User: What are the sequences?

Model: The target, a DUF6881 domain-containing protein from Pseudomonadota: MNFIRVNWKHDLPSEPTTIYSEVDDSGWELRKVEVFANGAMGYASKLKSAGGTGLSKEPLPSLNEIAIDPQFDPVVISPDDFERIWKTAAS

The starting nanobody: QVKLEESGGGLVQAGGSLRLSCAASGRGVSSLNFGWFRQTPGKERELVAAINWTGGSTHYADSVKGRFTISRDNAKSTVYLQMNSLKPEDTAVYYCAAKYILRASEYWGPGTQVTVSS

Structure prediction before any mutation:
């Protein structure tokens, strides 16, 4: 089980600037929070979703694969950091 | 927001070839993963071929390996599907799809019909 945050540098008004994911050992996304430049959030889990956010239908790339493109800045985060943003998004 | 439009479909004899094009417009199209999907009536859409945003990784369904080739031309914001050695079972509506990496939301074109006669 891994928790990751990806900062995404772009000027696209309709795409998130930060993506938080809970990922199992096989690379499948279990929960997700997307944060947009205006502070709006979307979230997704197996049971519910909001804000147009959905779980990946395929395993996520590894952090090393994501980092090949410099517009993405992936890091591992703690479970507590993820739960904090999850509670904020899914209040 | 991304807009996709397919072209190049049509009627072709078995053993023939077609080249499908998917023109992408909008911001950030160089950051998109692309896929070609196909659908016959009464079945779910199936992935045919995919290419990642750098062009460095491709994937093909087993049923088309060795016959179909996906490629991209970032200067023209266009993705291609070269279909060779076509069979009647390749008859379907072919859809171009795109998504930014890590995003679940997909953009879809309206589809183009490919019909392979025996």
């Amino acid at each position: 089980m891994n928790f990751i945050r990806v900062n995404w540098k772009h000027d696209l008004p309709s795409e998130p600037t930060t993506i938080y994911s809970e990922v199992d050992d096989s690379g499948w996304e279990l929960r997700k929070v997307e944060v947009f430049a205006n502070g709006a959030m979307g979230y997704a889990s197996k049971l519910k979703s909001a804000g147009g956010t959905g779980l990946s239908k395929e395993p996520l790339p590894s952090l090393n694969e994501i980092a090949i493109d410099p517009q993405f800045d992936p890091v591992v985060i703690s479970p507590d950091d993820f739960e904090r943003i999850w509670k904020t998004a899914a209040s | 927001q991304v807009k996709l439009e397919e072209s190049g479909g049509g009627l072709v004899q078995a053993g023939g070839s077609l080249r499908l094009s998917c023109a992408a417009s909008g911001r950030g199209v160089s950051s998109l993963n692309f896929g070609w999907f196909r659908q016959t009536p009464g079945k779910e859409r199936e992935l045919v071929a995919a290419i990642n945003w750098t062009g460095g990784s491709t994937h093909y369904a087993d049923s088309v390996k060795g016959r179909f080739t996906i490629s991209r031309d970032n200067a023209k914001s266009t993705v291609y599907l070269q279909m060779n050695s076509l069979k009647p079972e390749d008859t379907a509506v072919y859809y171009c799809a795109a998504k930014y990496i890590l995003r679940a939301s997909e953009y879809w074109g309206p589809g183009t019909q490919v019909t392979v006669s025996s």

User: Where do they meet?

Model: With each chain numbered sequentially, the binder's CDR3 lies against the target's hydrophobic Val6, Trp8, Ile19, Ile66 and Phe72 and acidic Glu15, Glu34 and Glu58. CDR1 reaches the target's Asp11, Leu12 and Gln71. Every structure and binding effect here is computed, not measured.

User: The binder's Tyr100 rests on target Trp8, Leu12 and Glu15, Ile101 on target Phe72, and Ala104 on target Gly54. Does methionine in place of both Tyr100 and Ile101, with glutamate in place of Ala104, improve binding, or is it a liability?

Model: It's a predicted liability, with no reliable pose. Flexible methionines may fit less snugly, and glutamate brings negative charge to an acidic site, but the effects can't be separated.

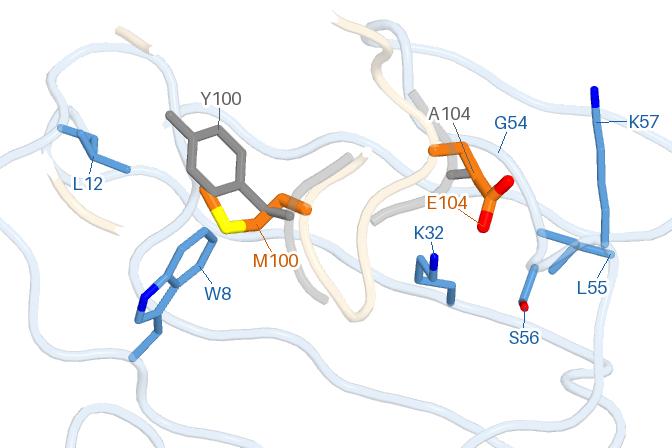
Methionine in place of Tyr100 and glutamate in place of Ala104 near target Trp8, Leu12 and Gly54, with old side chains gray, new ones orange and target residues blue. The close-ups each come from a single predicted structure, whose polar contacts are dashed; the text follows the consensus of the predictions, so the two can differ.

User: What's leucine in place of Tyr100, on its own, likely to do to binding?

Model: Likely diminish it, and the pose is again uncertain. Hydrophobicity alone seems insufficient: the target's Trp8, Leu12 and Glu15 probably suit a broad aromatic ring with a polar tip.

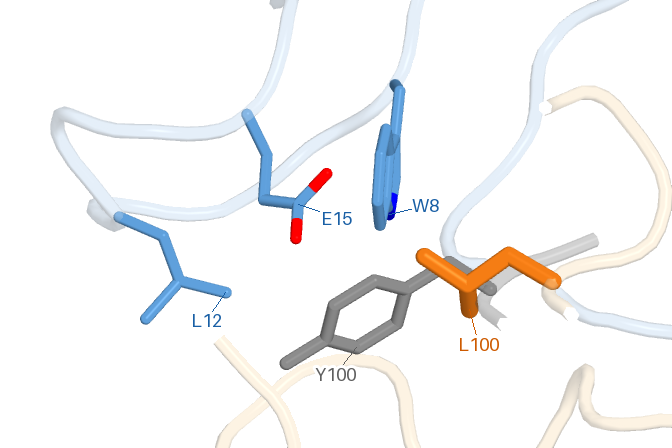
Leucine in place of Tyr100, beside target Trp8, Leu12 and Glu15.

User: The binder's Gly28 grazes target Leu12, and its Gly56 has no lasting contact. Suppose someone swapped in lysine in place of Gly28 and serine in place of Gly56. Would that be an upgrade for binding?

Model: Yes, a predicted upgrade, and this becomes the running best. Lys28 lies against target His10, though the binder's Arg27 loses its hydrogen bond to the backbone of target Asp11. Ser56 stays clear of the target. The added packing may explain the gain, but neither mutation is tested alone.

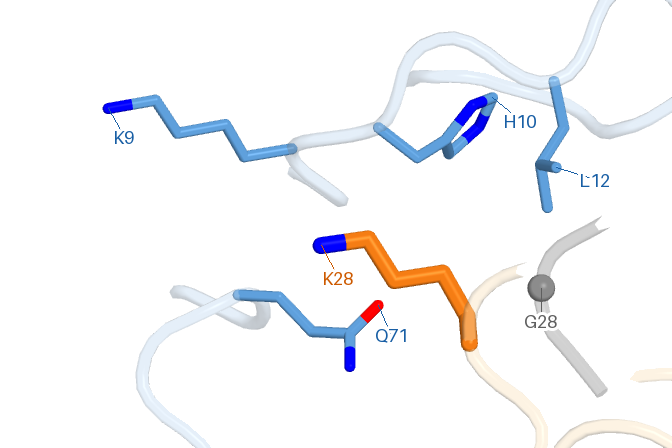
Lysine in place of Gly28, near target His10, Leu12 and Gln71.

User: Besides those contacts at Lys28 and Tyr100, the binder's Lys99 now just brushes target Glu58. Do threonine in place of Lys28, glycine in place of Lys99 and arginine in place of Tyr100 help or hurt?

Model: They're predicted to hurt, and no dependable pose emerges. Losing the tyrosine ring is a plausible cause, though threonine also shortens CDR1's reach and glycine may loosen CDR3.

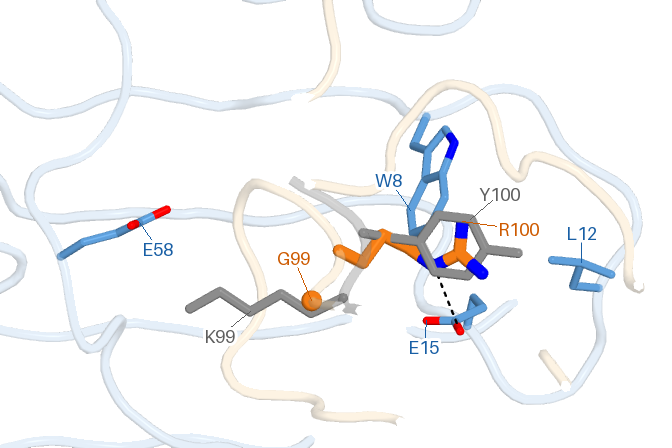
Arginine in place of Tyr100 and glycine in place of Lys99, with target Trp8, Leu12, Glu15 and Glu58.

User: The binder's Ser31 hydrogen-bonds to target Asp69 and Gln71 and touches Phe72. Its Arg103 salt-bridges to target Glu15 and Glu34 and lies along Trp8 and Pro16, while its Tyr107 hydrogen-bonds to that same Glu15. What are glutamine in place of Ser31, phenylalanine in place of Arg103 and asparagine in place of Tyr107 likely to do?

Model: Likely diminish binding sharply, with no trustworthy pose. Phenylalanine cannot form salt bridges, which may be the main cost, though the other mutations could disrupt hydrogen bonds too.

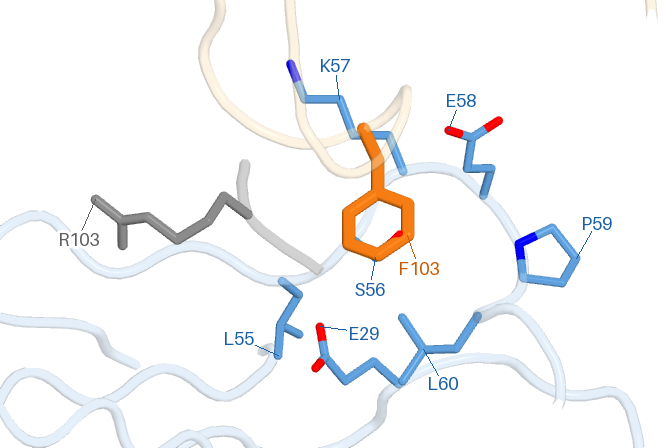
Phenylalanine in place of Arg103, laid onto the earlier design's pose, with target Leu55, Lys57, Glu58 and Leu60.

User: Suppose someone swapped in arginine in place of Lys99, at the edge of target Glu58, and leucine in place of Ala104, against target Gly54. An upgrade?

Model: No, a predicted downgrade. Arg99 finds no regular partner, while Leu104 keeps target Gly54 and adds Lys57. More contact isn't necessarily better: leucine may crowd that loop, or arginine may fit poorly.

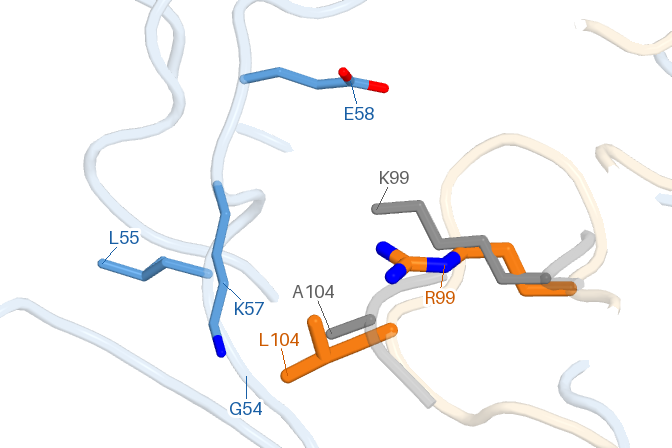
Leucine in place of Ala104 and arginine in place of Lys99, near target Gly54, Lys57 and Glu58.

User: Take isoleucine in place of Tyr100, by target Trp8, and glutamate in place of Arg103, which pairs with target Glu15 and Glu34. Improvement or liability?

Model: A severe liability in the predictions, leaving the pose unresolved. The new glutamate would probably repel the acids that arginine attracts, and the aromatic ring is lost as well.

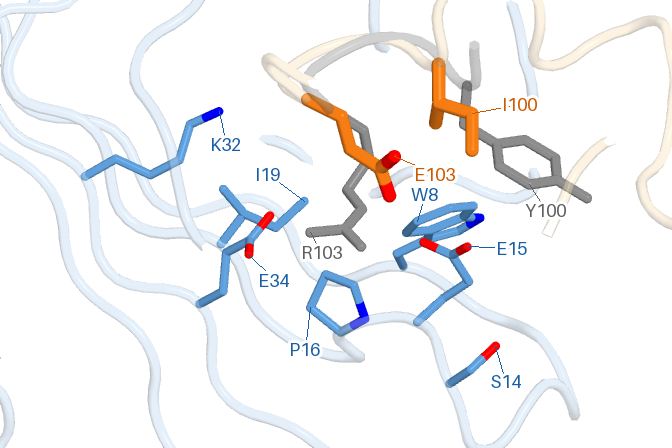
Glutamate in place of Arg103 and isoleucine in place of Tyr100, among target Trp8, Glu15, Pro16 and Glu34.

User: The binder's Ser31 bonds to target Asp69 and Gln71, and its Ser105 skims target Gly52. What's phenylalanine in place of Ser31, with arginine in place of Ser105, likely to do?

Model: Likely weaken binding, and no convincing pose forms. Phenylalanine removes a hydrogen-bonding hydroxyl and may be too bulky, although arginine could share the blame.

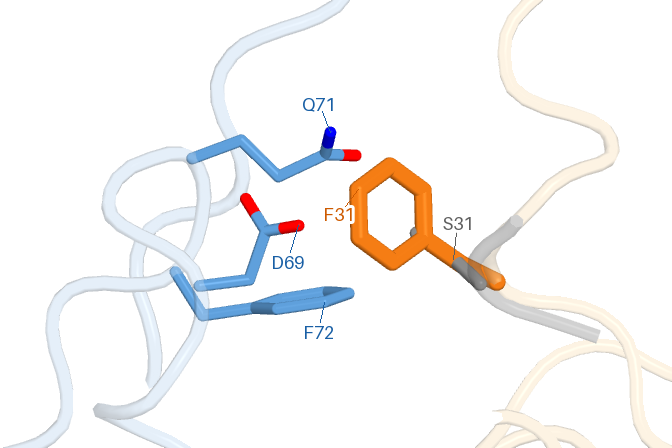
Phenylalanine in place of Ser31, beside target Asp69, Gln71 and Phe72.

User: Would asparagine in place of Lys28, which leans on target His10, be an upgrade?

Model: No, more of a wash in the predictions, so lysine stays. Asn28 instead touches target Leu12 and hydrogen-bonds to Gln71. That looks like an even trade, suggesting positive charge isn't essential here.

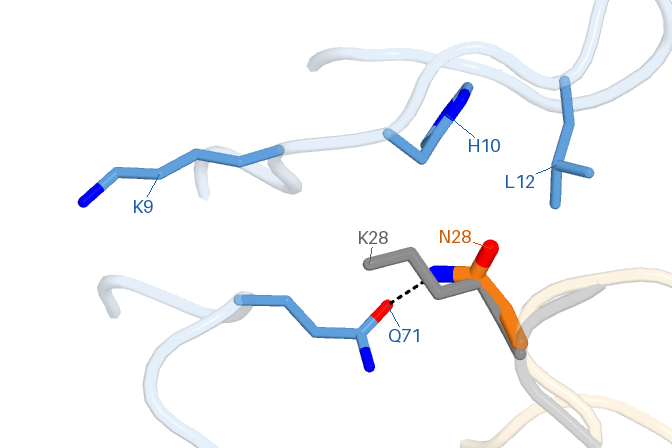
Asparagine in place of Lys28, near target His10, Leu12 and Gln71.

User: The binder's Trp53, in CDR2, covers target Glu65, Ile68 and Asp69. Does serine in place of Trp53 improve binding, or is it a liability?

Model: Neither; it's predicted to be neutral, and the running best stands. Ser53 only grazes target Asp69, but the binder's Ile101 gains contact with target Pro61 and Ile66, perhaps compensating for the lost ring.

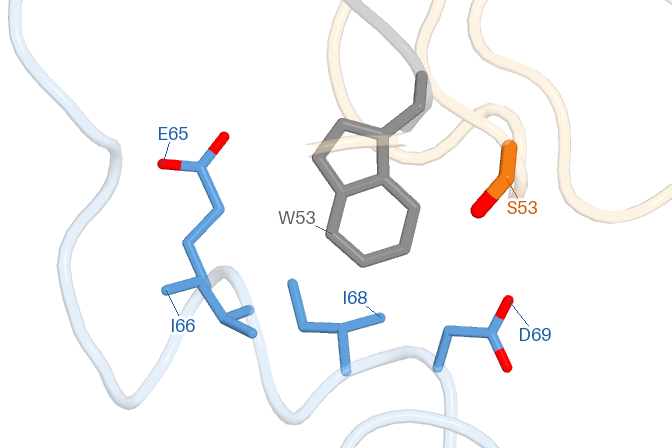
Serine in place of Trp53, with target Glu65, Ile66, Ile68 and Asp69.

User: What's arginine in place of Tyr100, with alanine in place of Tyr107, likely to do? Both tyrosines touch target Glu15.

Model: Likely reduce binding greatly, with no credible pose. Arginine could in principle pair with that glutamate, but this apparently doesn't make up for removing both rings.

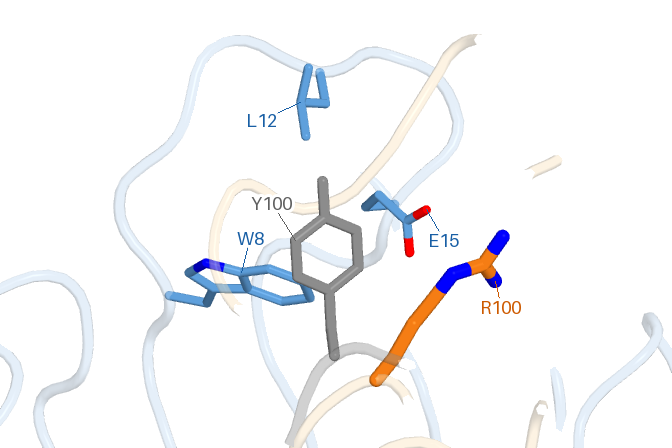
Arginine in place of Tyr100, beside target Trp8, Leu12 and Glu15.

User: Suppose someone swapped in proline in place of Ser105, which scarcely reaches target Gly52. Would that be an upgrade?

Model: No, a predicted wash, and it isn't kept. Pro105 has no persistent target contact, so the serine probably contributes little, and the loop seems to tolerate a stiffer backbone.

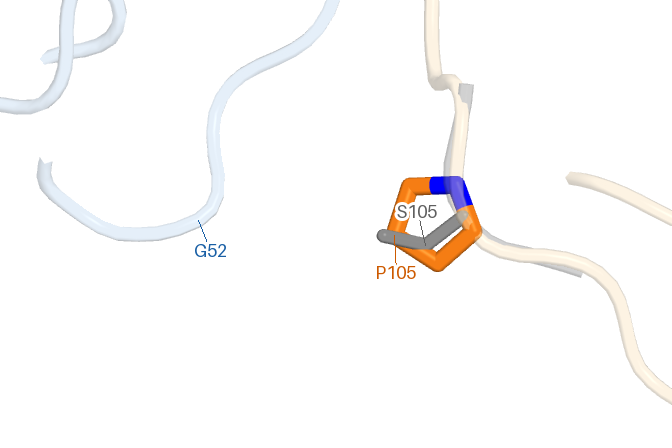
Proline in place of Ser105, near target Gly52.

User: The binder's Val29 makes no consistent contact with the target. Does leucine in place of Val29 help or hurt?

Model: It's predicted to help, and it joins the running best. Leu29 also stays off the target, so contacts don't explain the gain. It might support the shape of CDR1.

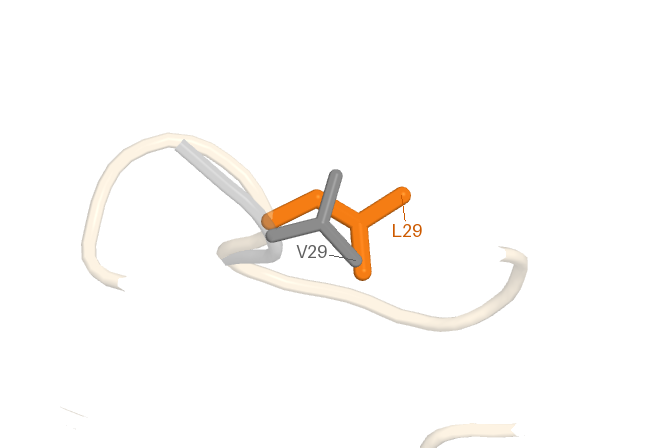
Leucine in place of Val29, with no target residue close enough to draw.

User: The binder's Leu102 nestles among target Val6, Ile19, Leu60, Pro61 and Ile66, and its backbone hydrogen-bonds to target Lys32. What's isoleucine in place of Leu102 likely to do, alongside tryptophan in place of the salt-bridging Arg103 and proline in place of the peripheral Ser105?

Model: Likely diminish binding drastically, and the pose becomes unreliable. Proline was neutral alone, so suspicion falls on the other mutations. Tryptophan forfeits the salt bridges, and isoleucine, branching nearer the backbone, may fit the hydrophobic pocket poorly.

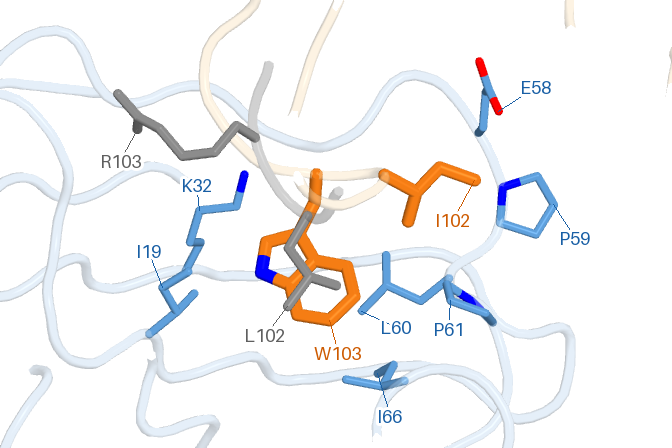
Tryptophan in place of Arg103 and isoleucine in place of Leu102, with target Ile19, Lys32, Leu60, Pro61 and Ile66.

User: Suppose someone swapped in leucine in place of Ser105, near target Gly52, and phenylalanine in place of Tyr107, which hydrogen-bonds to target Glu15. An upgrade?

Model: No, predicted binding is about level, and neither is carried forward. Both new residues only brush target Glu15, and the binder's Gln1 loses touch with target Leu12. The tyrosine's hydrogen bond seems dispensable, at least in this pairing.

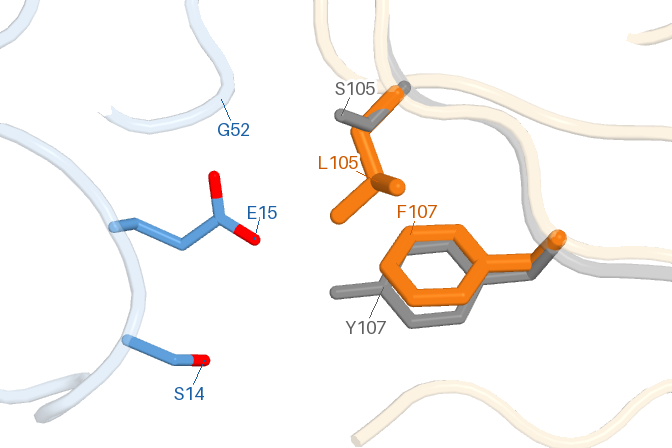
Phenylalanine in place of Tyr107 and leucine in place of Ser105, near target Ser14, Glu15 and Gly52.

User: In the running best, Lys28 touches target His10, Leu12 and Gln71, Trp53 touches target Pro61 and Glu65, and Ser105 grazes target Gly52. Do tyrosine in place of Lys28, histidine in place of Trp53 and asparagine in place of Ser105 improve binding, or are they a liability?

Model: They improve predicted binding, and all are kept. Tyr28 retains lysine's contacts and hydrogen-bonds to target Asp11, including its backbone. His53 just skims target Glu65 and Asp69, Asn105 has no stable contact, and the binder's Gln1 leaves target Leu12. The tyrosine's new bonds are the likeliest cause, though no design isolates them.

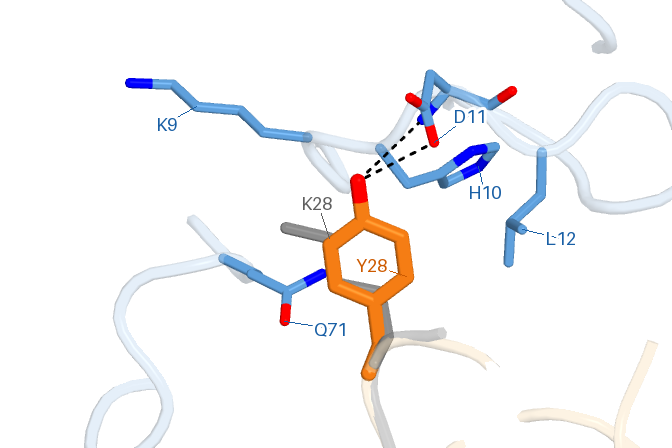
Tyrosine in place of Lys28, among target His10, Asp11, Leu12 and Gln71.

User: Which design is best overall?

Model: That one, which carries Tyr28, Leu29, His53, Ser56 and Asn105: QVKLEESGGGLVQAGGSLRLSCAASGRYLSSLNFGWFRQTPGKERELVAAINHTGSSTHYADSVKGRFTISRDNAKSTVYLQMNSLKPEDTAVYYCAAKYILRANEYWGPGTQVTVSS

It is predicted to bind far better than the starting nanobody, with moderate confidence in the modelled interface.

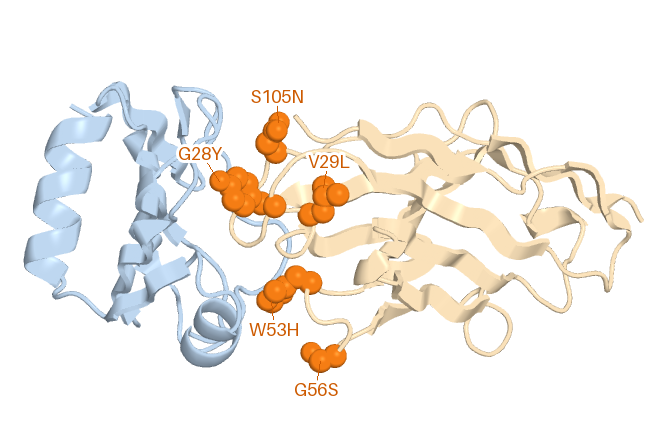
The final complex, with the target pale blue, the binder pale orange and side chains that differ from the start as orange spheres.

User: So what does this target want from a binder?

Model: The predictions favor keeping the CDR3 core: aromatic Tyr100 against target Trp8, Leu12 and Glu15, hydrophobic Ile101 and Leu102 in the patch around target Ile66, and positive Arg103 between target Glu15 and Glu34. They also favor keeping Lys99 by target Glu58 and small Ala104 by target Gly54.

In the binder's CDR1, they favor small, polar Ser31 facing target Asp69 and Gln71, leucine at 29, and a side chain at 28 that can both pack and hydrogen-bond near target His10 and Asp11, as tyrosine does. Binder positions 53 and 105 look tolerant, and the hydroxyl of Tyr107 seems optional.

They argue against losing the ring at binder position 100, removing or reversing the charge at 103, and adding bulk at 31 or 104. Of those warnings, only the first rests on a mutation tested alone.